Scientist: A tyrosine stands in a loop of the target, the YjbR protein from Actinomycetota, at a site that also spans helices and strands. Here are the sequences, numbered sequentially along each chain rather than by an antibody scheme.

Target: MGLRTVRGVSVDEALRMVLMLPEVDQRQHGKDIGFRVRDRAFAYLCAYDLTMLVKASREDTAALVEDDPRAYKKARASGRIGWVQVRLRKAHEDELGDLITEAWRMTAPPLIVARADLPLC

Starting nanobody: QVQLVESGGGLVQAGGSLRLSCAASGRTSSIIWMGWFRQAQGKEREFVATIIIKGGGTYYTNSVKGRFTISRDDATNTVYLQMNSLKPEDTAIYYCAALALVTDSSGDDPSLEFYWGQGTQVTVSS

Co-folded model of the target and the binder:
């Protein structure tokens, strides 16, 4: 059980969570910043209202919205893959980090994911 | 509200080095990160390197890791891109970019704004 006494993730904190992941690229998408791994998007930082769109299954999106509707809202979905809207001012750092990491994991090619999941230092 | 001026581009032989500079002016206290993008002829503009102002974290696209280094001089609001071991495929127009957090009105309606420099040409010959 993590410590969740403070709500709010700053833009620089969210950027670090995304950019620390393997092979992440930034791309301007209209007024938003898109984040991609091997040319497939898994997150967007939106220009307005300090929000992010993060790839998630429809099931995970529904669970997040039910558990914490102050931080999470459903966005449009395509097929079995959805996007959850995250309000950075309301989110908890550890939960957002996990969400972003999972979005990357479900988007990145299996070989890249396997190397990241087996970190023999 | 933020202006970016690049310098340091030019023609260099493969294996050589160049250092790009980008001076920021205007509302520089609103900048969250500064960075470099590049656009080769016929291709989309691609991310190269960024430095997050708070904390100083640096991030690079895979093809330049180990060869390029981004750094920042807080006193002059200037970022640098040291480019070593240059390859012909590094040939591109290099653009300085900044991301700023704007909270003009009551602070209840923040927004992010991207700013771009004019670009500086880097040409790497064999």
């Amino acid at each position: 059980m993590g410590l969740r006494t403070v709500r709010g993730v700053s833009v620089d904190e969210a950027l670090r969570m995304v950019l620390m992941l393997p092979e992440v690229d930034q791309r301007q998408h209209g007024k938003d910043i898109g984040f991609r791994v091997r040319d497939r998007a898994f997150a967007y930082l939106c220009a307005y209202d300090l929000t992010m769109l993060v790839k998630a299954s429809r099931e995970d999106t529904a669970a997040l919205v039910e558990d914490d509707p102050r931080a999470y809202k459903k966005a449009r979905a395509s097929g079995r893959i959805g996007w959850v809207q995250v309000r950075l001012r309301k989110a908890h750092e550890d939960e957002l980090g996990d969400l972003i990491t999972e979005a990357w994991r479900m988007t990145a090619p299996p070989l890249i994911v396997a190397r990241a999941d087996l970190p023999l230092c | 509200q933020v202006q970016l001026v690049e310098s340091g581009g030019g023609l260099v032989q493969a294996g050589g080095s160049l250092r790009l500079s980008c001076a920021a002016s205007g509302r520089t206290s609103s900048i969250i990160w500064m960075g470099w993008f590049r656009q080769a002829q016929g291709k989309e503009r691609e991310f190269v390197a960024t430095i997050i102002i708070k904390g100083g974290g640096t991030y690079y696209t895979n093809s330049v890791k180990g060869r390029f280094t981004i750094s920042r001089d807080d006193a002059t609001n200037t970022v640098y891109l040291q480019m070593n071991s240059l390859k012909p495929e590094d040939t591109a127009i290099y653009y300085c970019a900044a991301l700023a957090l704007v909270t003009d009105s009551s602070g209840d309606d923040p927004s992010l704004e991207f700013y771009w420099g004019q670009g500086t040409q880097v040409t790497v010959s064999s």

How does the nanobody meet that tyrosine?

Colleague: Its CDR3 lies against that residue, Tyr48, and the surrounding loop. CDR1 and CDR2 cover a target helix, and the framework meets a strand. All structures and changes in binding here are computed, not measured. Each mutant is built on and compared with the template, the best design so far.

Scientist: What does p.Lys54Ser do in CDR2?

Colleague: It underperforms badly in silico. Lys54 rests against target Asp12 and makes a backbone hydrogen bond to target Arg16, whereas the mutant has no reliable docking. Serine probably lacks the reach and charge that suit the aspartate.

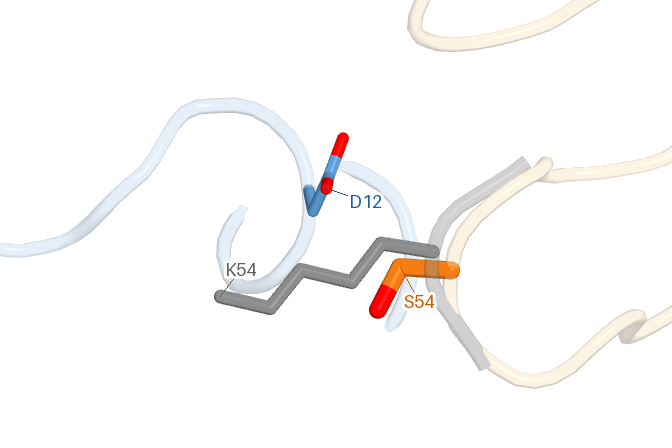
The p.Lys54Ser mutation by target Asp12, with the old side chain gray, the new one orange and target residues blue. Here and below, any dashes link polar atoms that lie close in one sampled model; a bond that most other predictions lack is treated as absent in the text.

Scientist: And p.Leu101Ile with p.Leu112Val, in CDR3?

Colleague: The pair underperforms by a wide margin in silico. Position 101 trades a glancing contact with target Leu50 for one with Val11. Val112 keeps the leucine's contacts with target Leu45 and Ala47, backbone hydrogen bond included, but misses Val11. Contacts from binder Ile32 and Lys54 to Asp12, and Phe114 to Gln28, also go. Valine may be too short, though neither mutation is isolated.

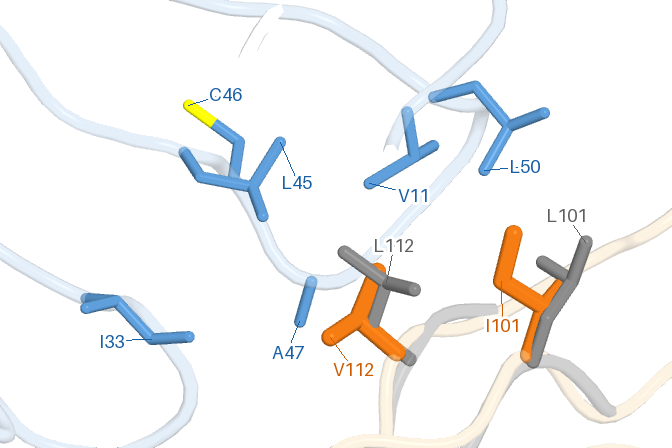
The p.Leu112Val and p.Leu101Ile mutations among target Val11, Leu45, Ala47 and Leu50.

Scientist: How about p.Leu101Phe with p.Asp109Lys, also in CDR3?

Colleague: This mutant underperforms in silico. Phe101 reaches target Val11 and Leu50, Lys109 touches target Asp49 where the aspartate faced a like charge, and binder Leu112 picks up Leu50. These seemingly helpful contacts don't explain the result.

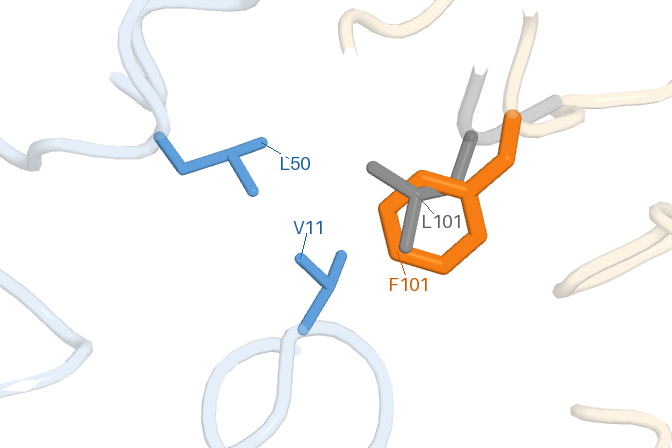
The p.Leu101Phe mutation beside target Val11 and Leu50.

Scientist: What happens with p.Ile52Thr in CDR2?

Colleague: In silico it underperforms severely. Ile52 nestles against Leu15 and Arg16 on the target helix, and with threonine no dependable complex emerges. A smaller, more polar side chain presumably covers that leucine poorly.

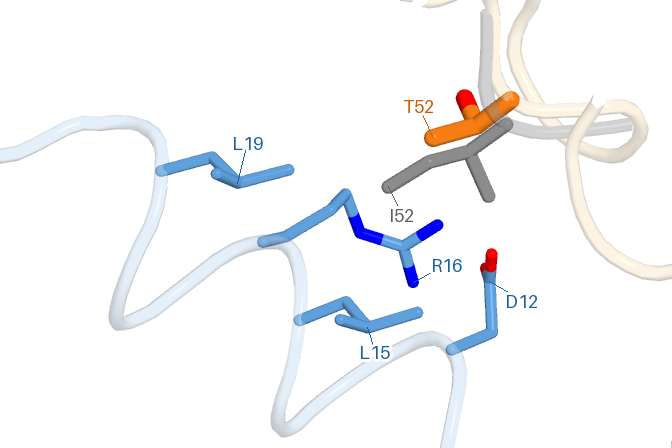
The p.Ile52Thr mutation near target Asp12, Leu15, Arg16 and Leu19.

Scientist: And p.Ile52Asn?

Colleague: It too underperforms heavily in silico, with no trustworthy placement. Both polar replacements suggest that target Leu15 and the hydrocarbon stretch of Arg16 prefer a nonpolar partner.

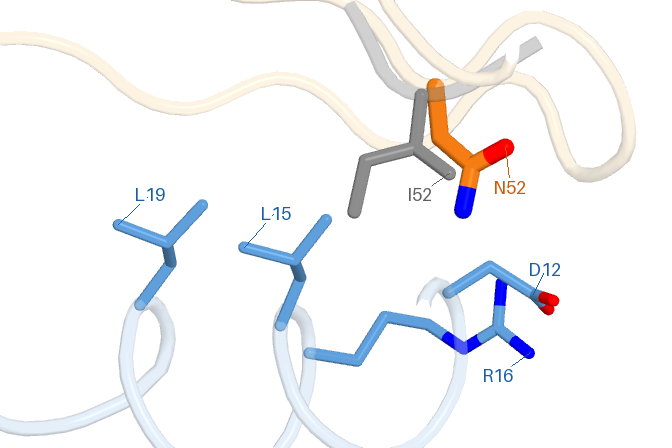
The p.Ile52Asn variant laid onto the earlier design's pose, near target Leu15 and Arg16.

Scientist: What about p.Leu101Phe alone?

Colleague: It underperforms sharply in silico. Leu101 only grazes target Leu50, yet phenylalanine leaves the docking uncertain, so contacts offer little explanation. The same ring fares less badly alongside Lys109, hinting that the lysine offsets some of its cost.

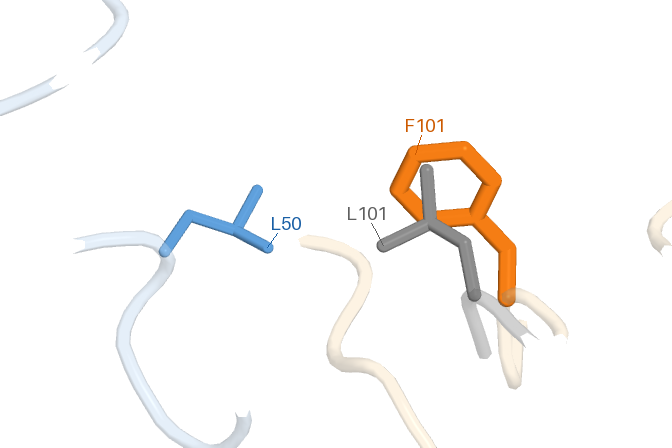
The p.Leu101Phe mutation next to target Leu50.

Scientist: How does p.Asp109His fare?

Colleague: It outperforms the template by a large margin in silico and takes its place. Asp109 sits close to target Asp49, negative against negative. His109 merely brushes that residue, and binder Leu112 even loses its packing against target Ala47. The predicted gain therefore probably comes from relieving repulsion.

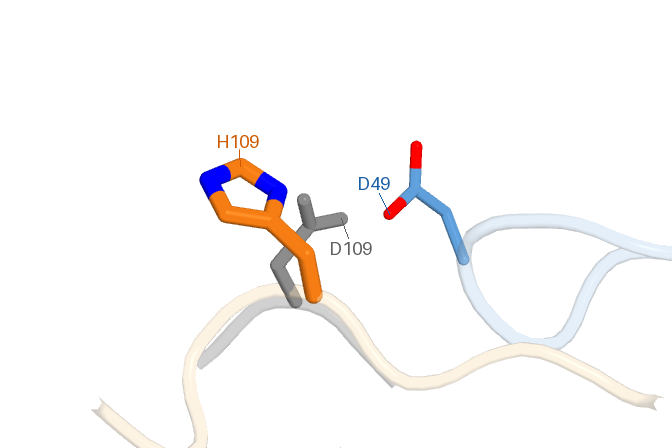
The p.Asp109His mutation opposite target Asp49.

Scientist: With His109 in place, what about p.Gly57Ser in CDR2 and p.Phe114Trp in CDR3?

Colleague: Together they outperform the template in silico, and both are carried forward. Ser57 skims target Arg16, where glycine had no lasting contact. Trp114 keeps the phenylalanine's contacts with target Gln28 and Ile33, extends to Arg27 and Lys31, and hydrogen-bonds to the Lys31 backbone. Binder Tyr59 also gains Arg16, and Leu112 regains Ala47. Tryptophan's broader ring and NH donor plausibly suit this spot, but the credit belongs to the pair.

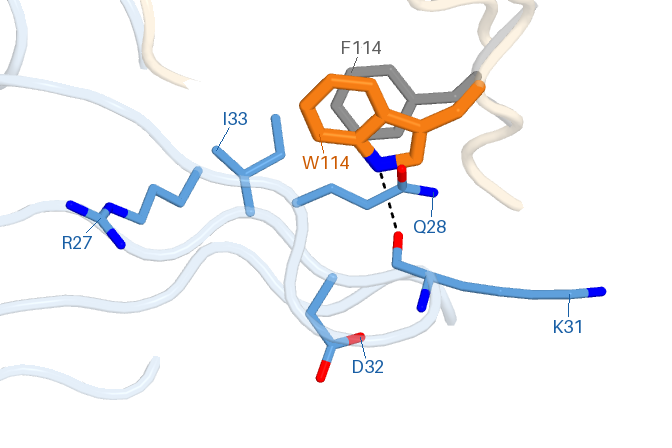
The p.Phe114Trp mutation among target Arg27, Gln28, Lys31 and Ile33.

Scientist: And p.His109Lys with p.Trp114Ser?

Colleague: That combination greatly underperforms in silico and has no convincing bound arrangement. The template's light touch on target Asp49 and its ring contacts around Gln28 and Ile33 are all put in doubt. Losing the large ring is a plausible cause, but the lysine's share is unknown.

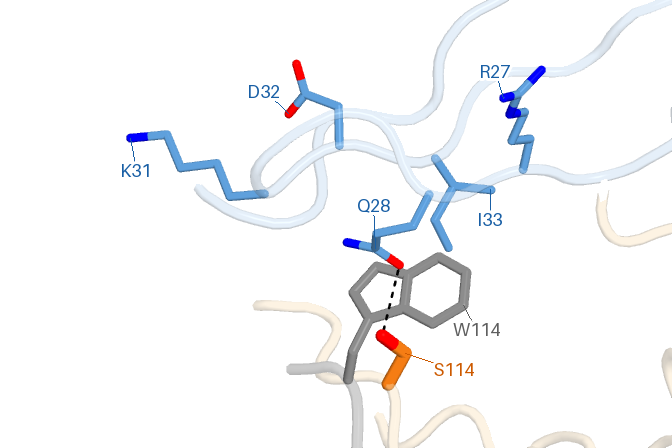
The p.Trp114Ser mutation near target Arg27, Gln28, Lys31 and Ile33.

Scientist: What do p.Ser111Leu and p.Leu112Ser do in CDR3?

Colleague: In silico they underperform by a long way. Leu111 meets target Tyr48 as serine did. Ser112 hydrogen-bonds to the target Lys31 backbone, giving up Val11, Leu45, Ala47 and the backbone bond to Ala47. Binder Leu101 picks up Ala47, but contacts with target Asp12, Glu23 and Asp25 disappear. Vacating a hydrophobic patch probably hurts, although the mutations aren't separated.

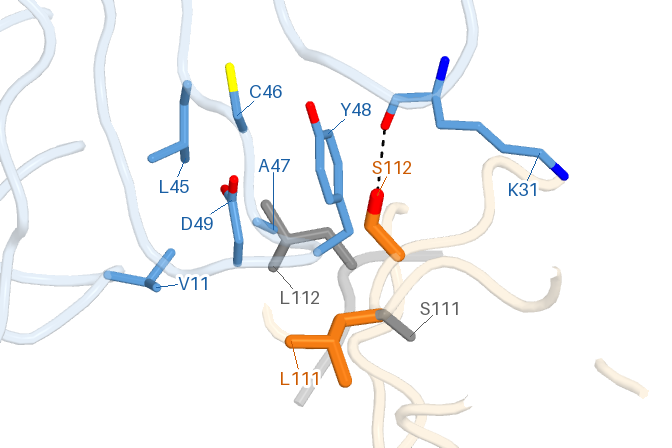
The p.Leu112Ser and p.Ser111Leu mutations near target Val11, Lys31, Leu45, Ala47 and Tyr48.

Scientist: And p.Leu99Met, in CDR3?

Colleague: It roughly matches the template in silico and isn't adopted. Methionine leans on target Ile33 as leucine does, apparently an even hydrophobic swap. New contacts from binder Trp33 to target Ile33, and from Trp114 to the target Asp32 backbone, bring no clear advantage.

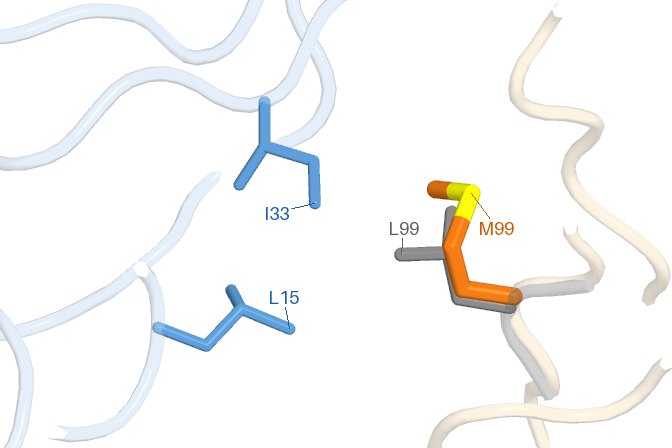
The p.Leu99Met mutation beside target Leu15 and Ile33.

Scientist: What about p.Trp114Lys?

Colleague: On its own it underperforms drastically in silico, with no settled docking. A flexible lysine probably cannot replace the flat ring against target Gln28 and Ile33, and it would bring positive charge near target Arg27 and Lys31.

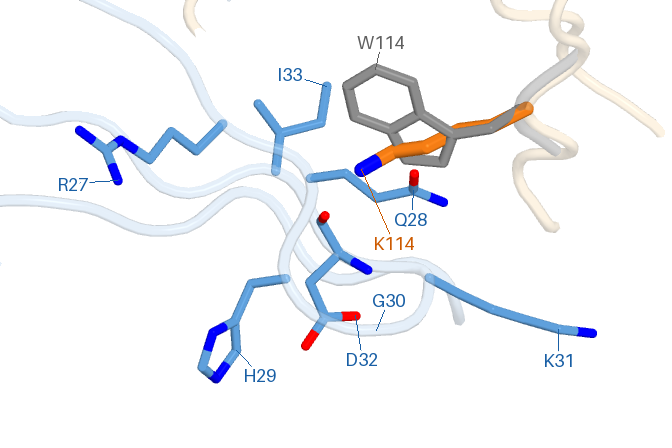
The p.Trp114Lys variant laid onto the earlier design's pose, near target Arg27, Gln28, Lys31 and Ile33.

Scientist: How does p.Tyr59Leu do in CDR2?

Colleague: This one substantially underperforms in silico. Tyr59 spans target Arg16, Leu19 and Met20, while leucine reaches only Leu19. Binder Thr61 also loses its hydrogen bond to target Asp25, and Leu112 leaves Val11. Covering this end of the helix seems to take the ring's length and breadth.

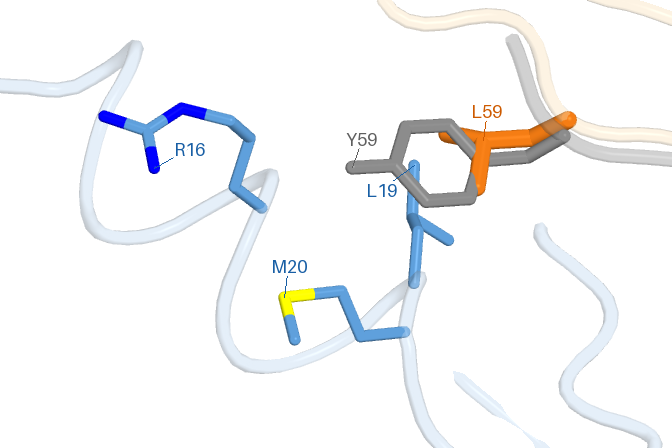
The p.Tyr59Leu mutation against target Arg16, Leu19 and Met20.

Scientist: And p.Leu99Tyr?

Colleague: In silico it is about level with the template, which stays. Tyrosine retains target Ile33 and adds a hydrogen bond to the Lys31 backbone. Binder Trp33 shifts from target Gln26 to Ile33, Glu113 packs against Lys31, and Trp114 bonds to the Asp32 backbone. The position appears tolerant of side chains that still cover Ile33.

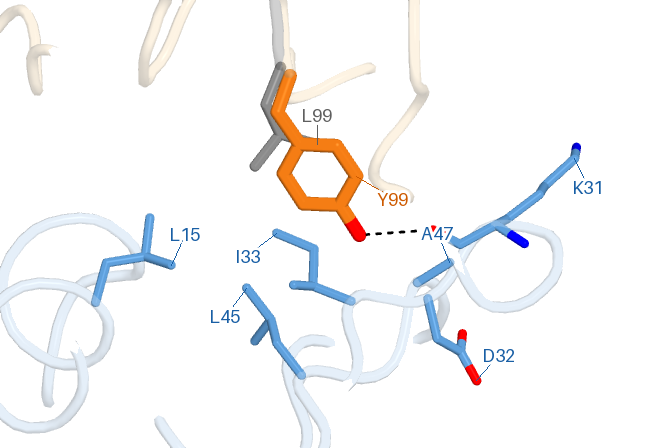
The p.Leu99Tyr mutation near target Lys31, Asp32 and Ile33.

Scientist: What about p.Leu112Val with p.Trp114His?

Colleague: They underperform steeply in silico, and the complex cannot be placed with confidence. Both side chains shrink, one facing target Val11 and Ala47, the other Gln28 and Ile33. Either loss of bulk could be responsible.

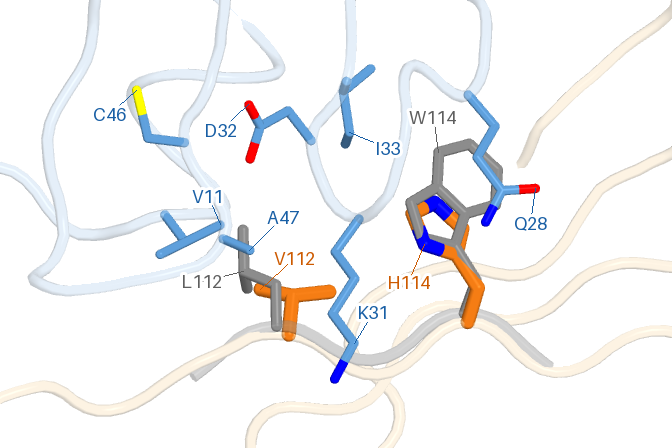
The p.Leu112Val and p.Trp114His variant laid onto the earlier design's pose, near target Val11, Gln28, Ile33 and Ala47.

Scientist: Which design is best overall?

Colleague: The one carrying p.Gly57Ser, p.Asp109His and p.Phe114Trp. It far outperforms the start in silico, with a confidently predicted interface.

Its sequence: QVQLVESGGGLVQAGGSLRLSCAASGRTSSIIWMGWFRQAQGKEREFVATIIIKGGSTYYTNSVKGRFTISRDDATNTVYLQMNSLKPEDTAIYYCAALALVTDSSGDHPSLEWYWGQGTQVTVSS

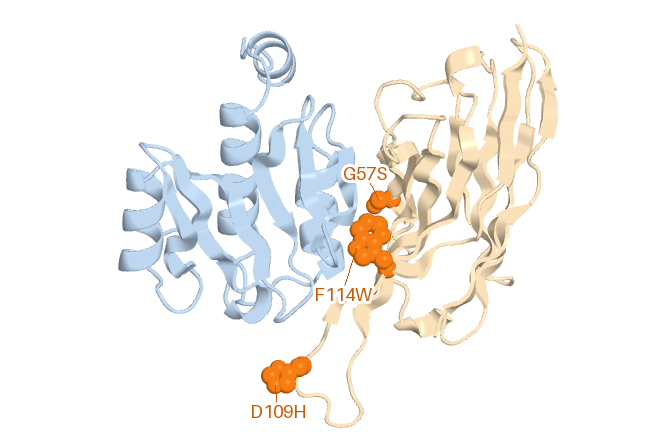
The whole final complex, with the target pale blue, the binder pale orange and side chains that differ from the start as orange spheres.

Scientist: So what does this target want from a binder?

Colleague: Along the target helix, the predictions favor a long, positive Lys54 near Asp12, nonpolar Ile52 against Leu15, and aromatic Tyr59 across Arg16, Leu19 and Met20. In CDR3 they favor histidine over aspartate at 109, facing target Asp49, and tryptophan at 114, beside target Gln28 and Ile33, adopted together with Ser57. Leu112 appears to suit the target's Val11, Leu45 and Ala47 patch, though it never changes alone. Position 99 accepts leucine, methionine or tyrosine. The predictions argue against an acid at 109, polar residues at 52, phenylalanine at 101, lysine at 114, and shorter side chains at 54, 59 and probably 112.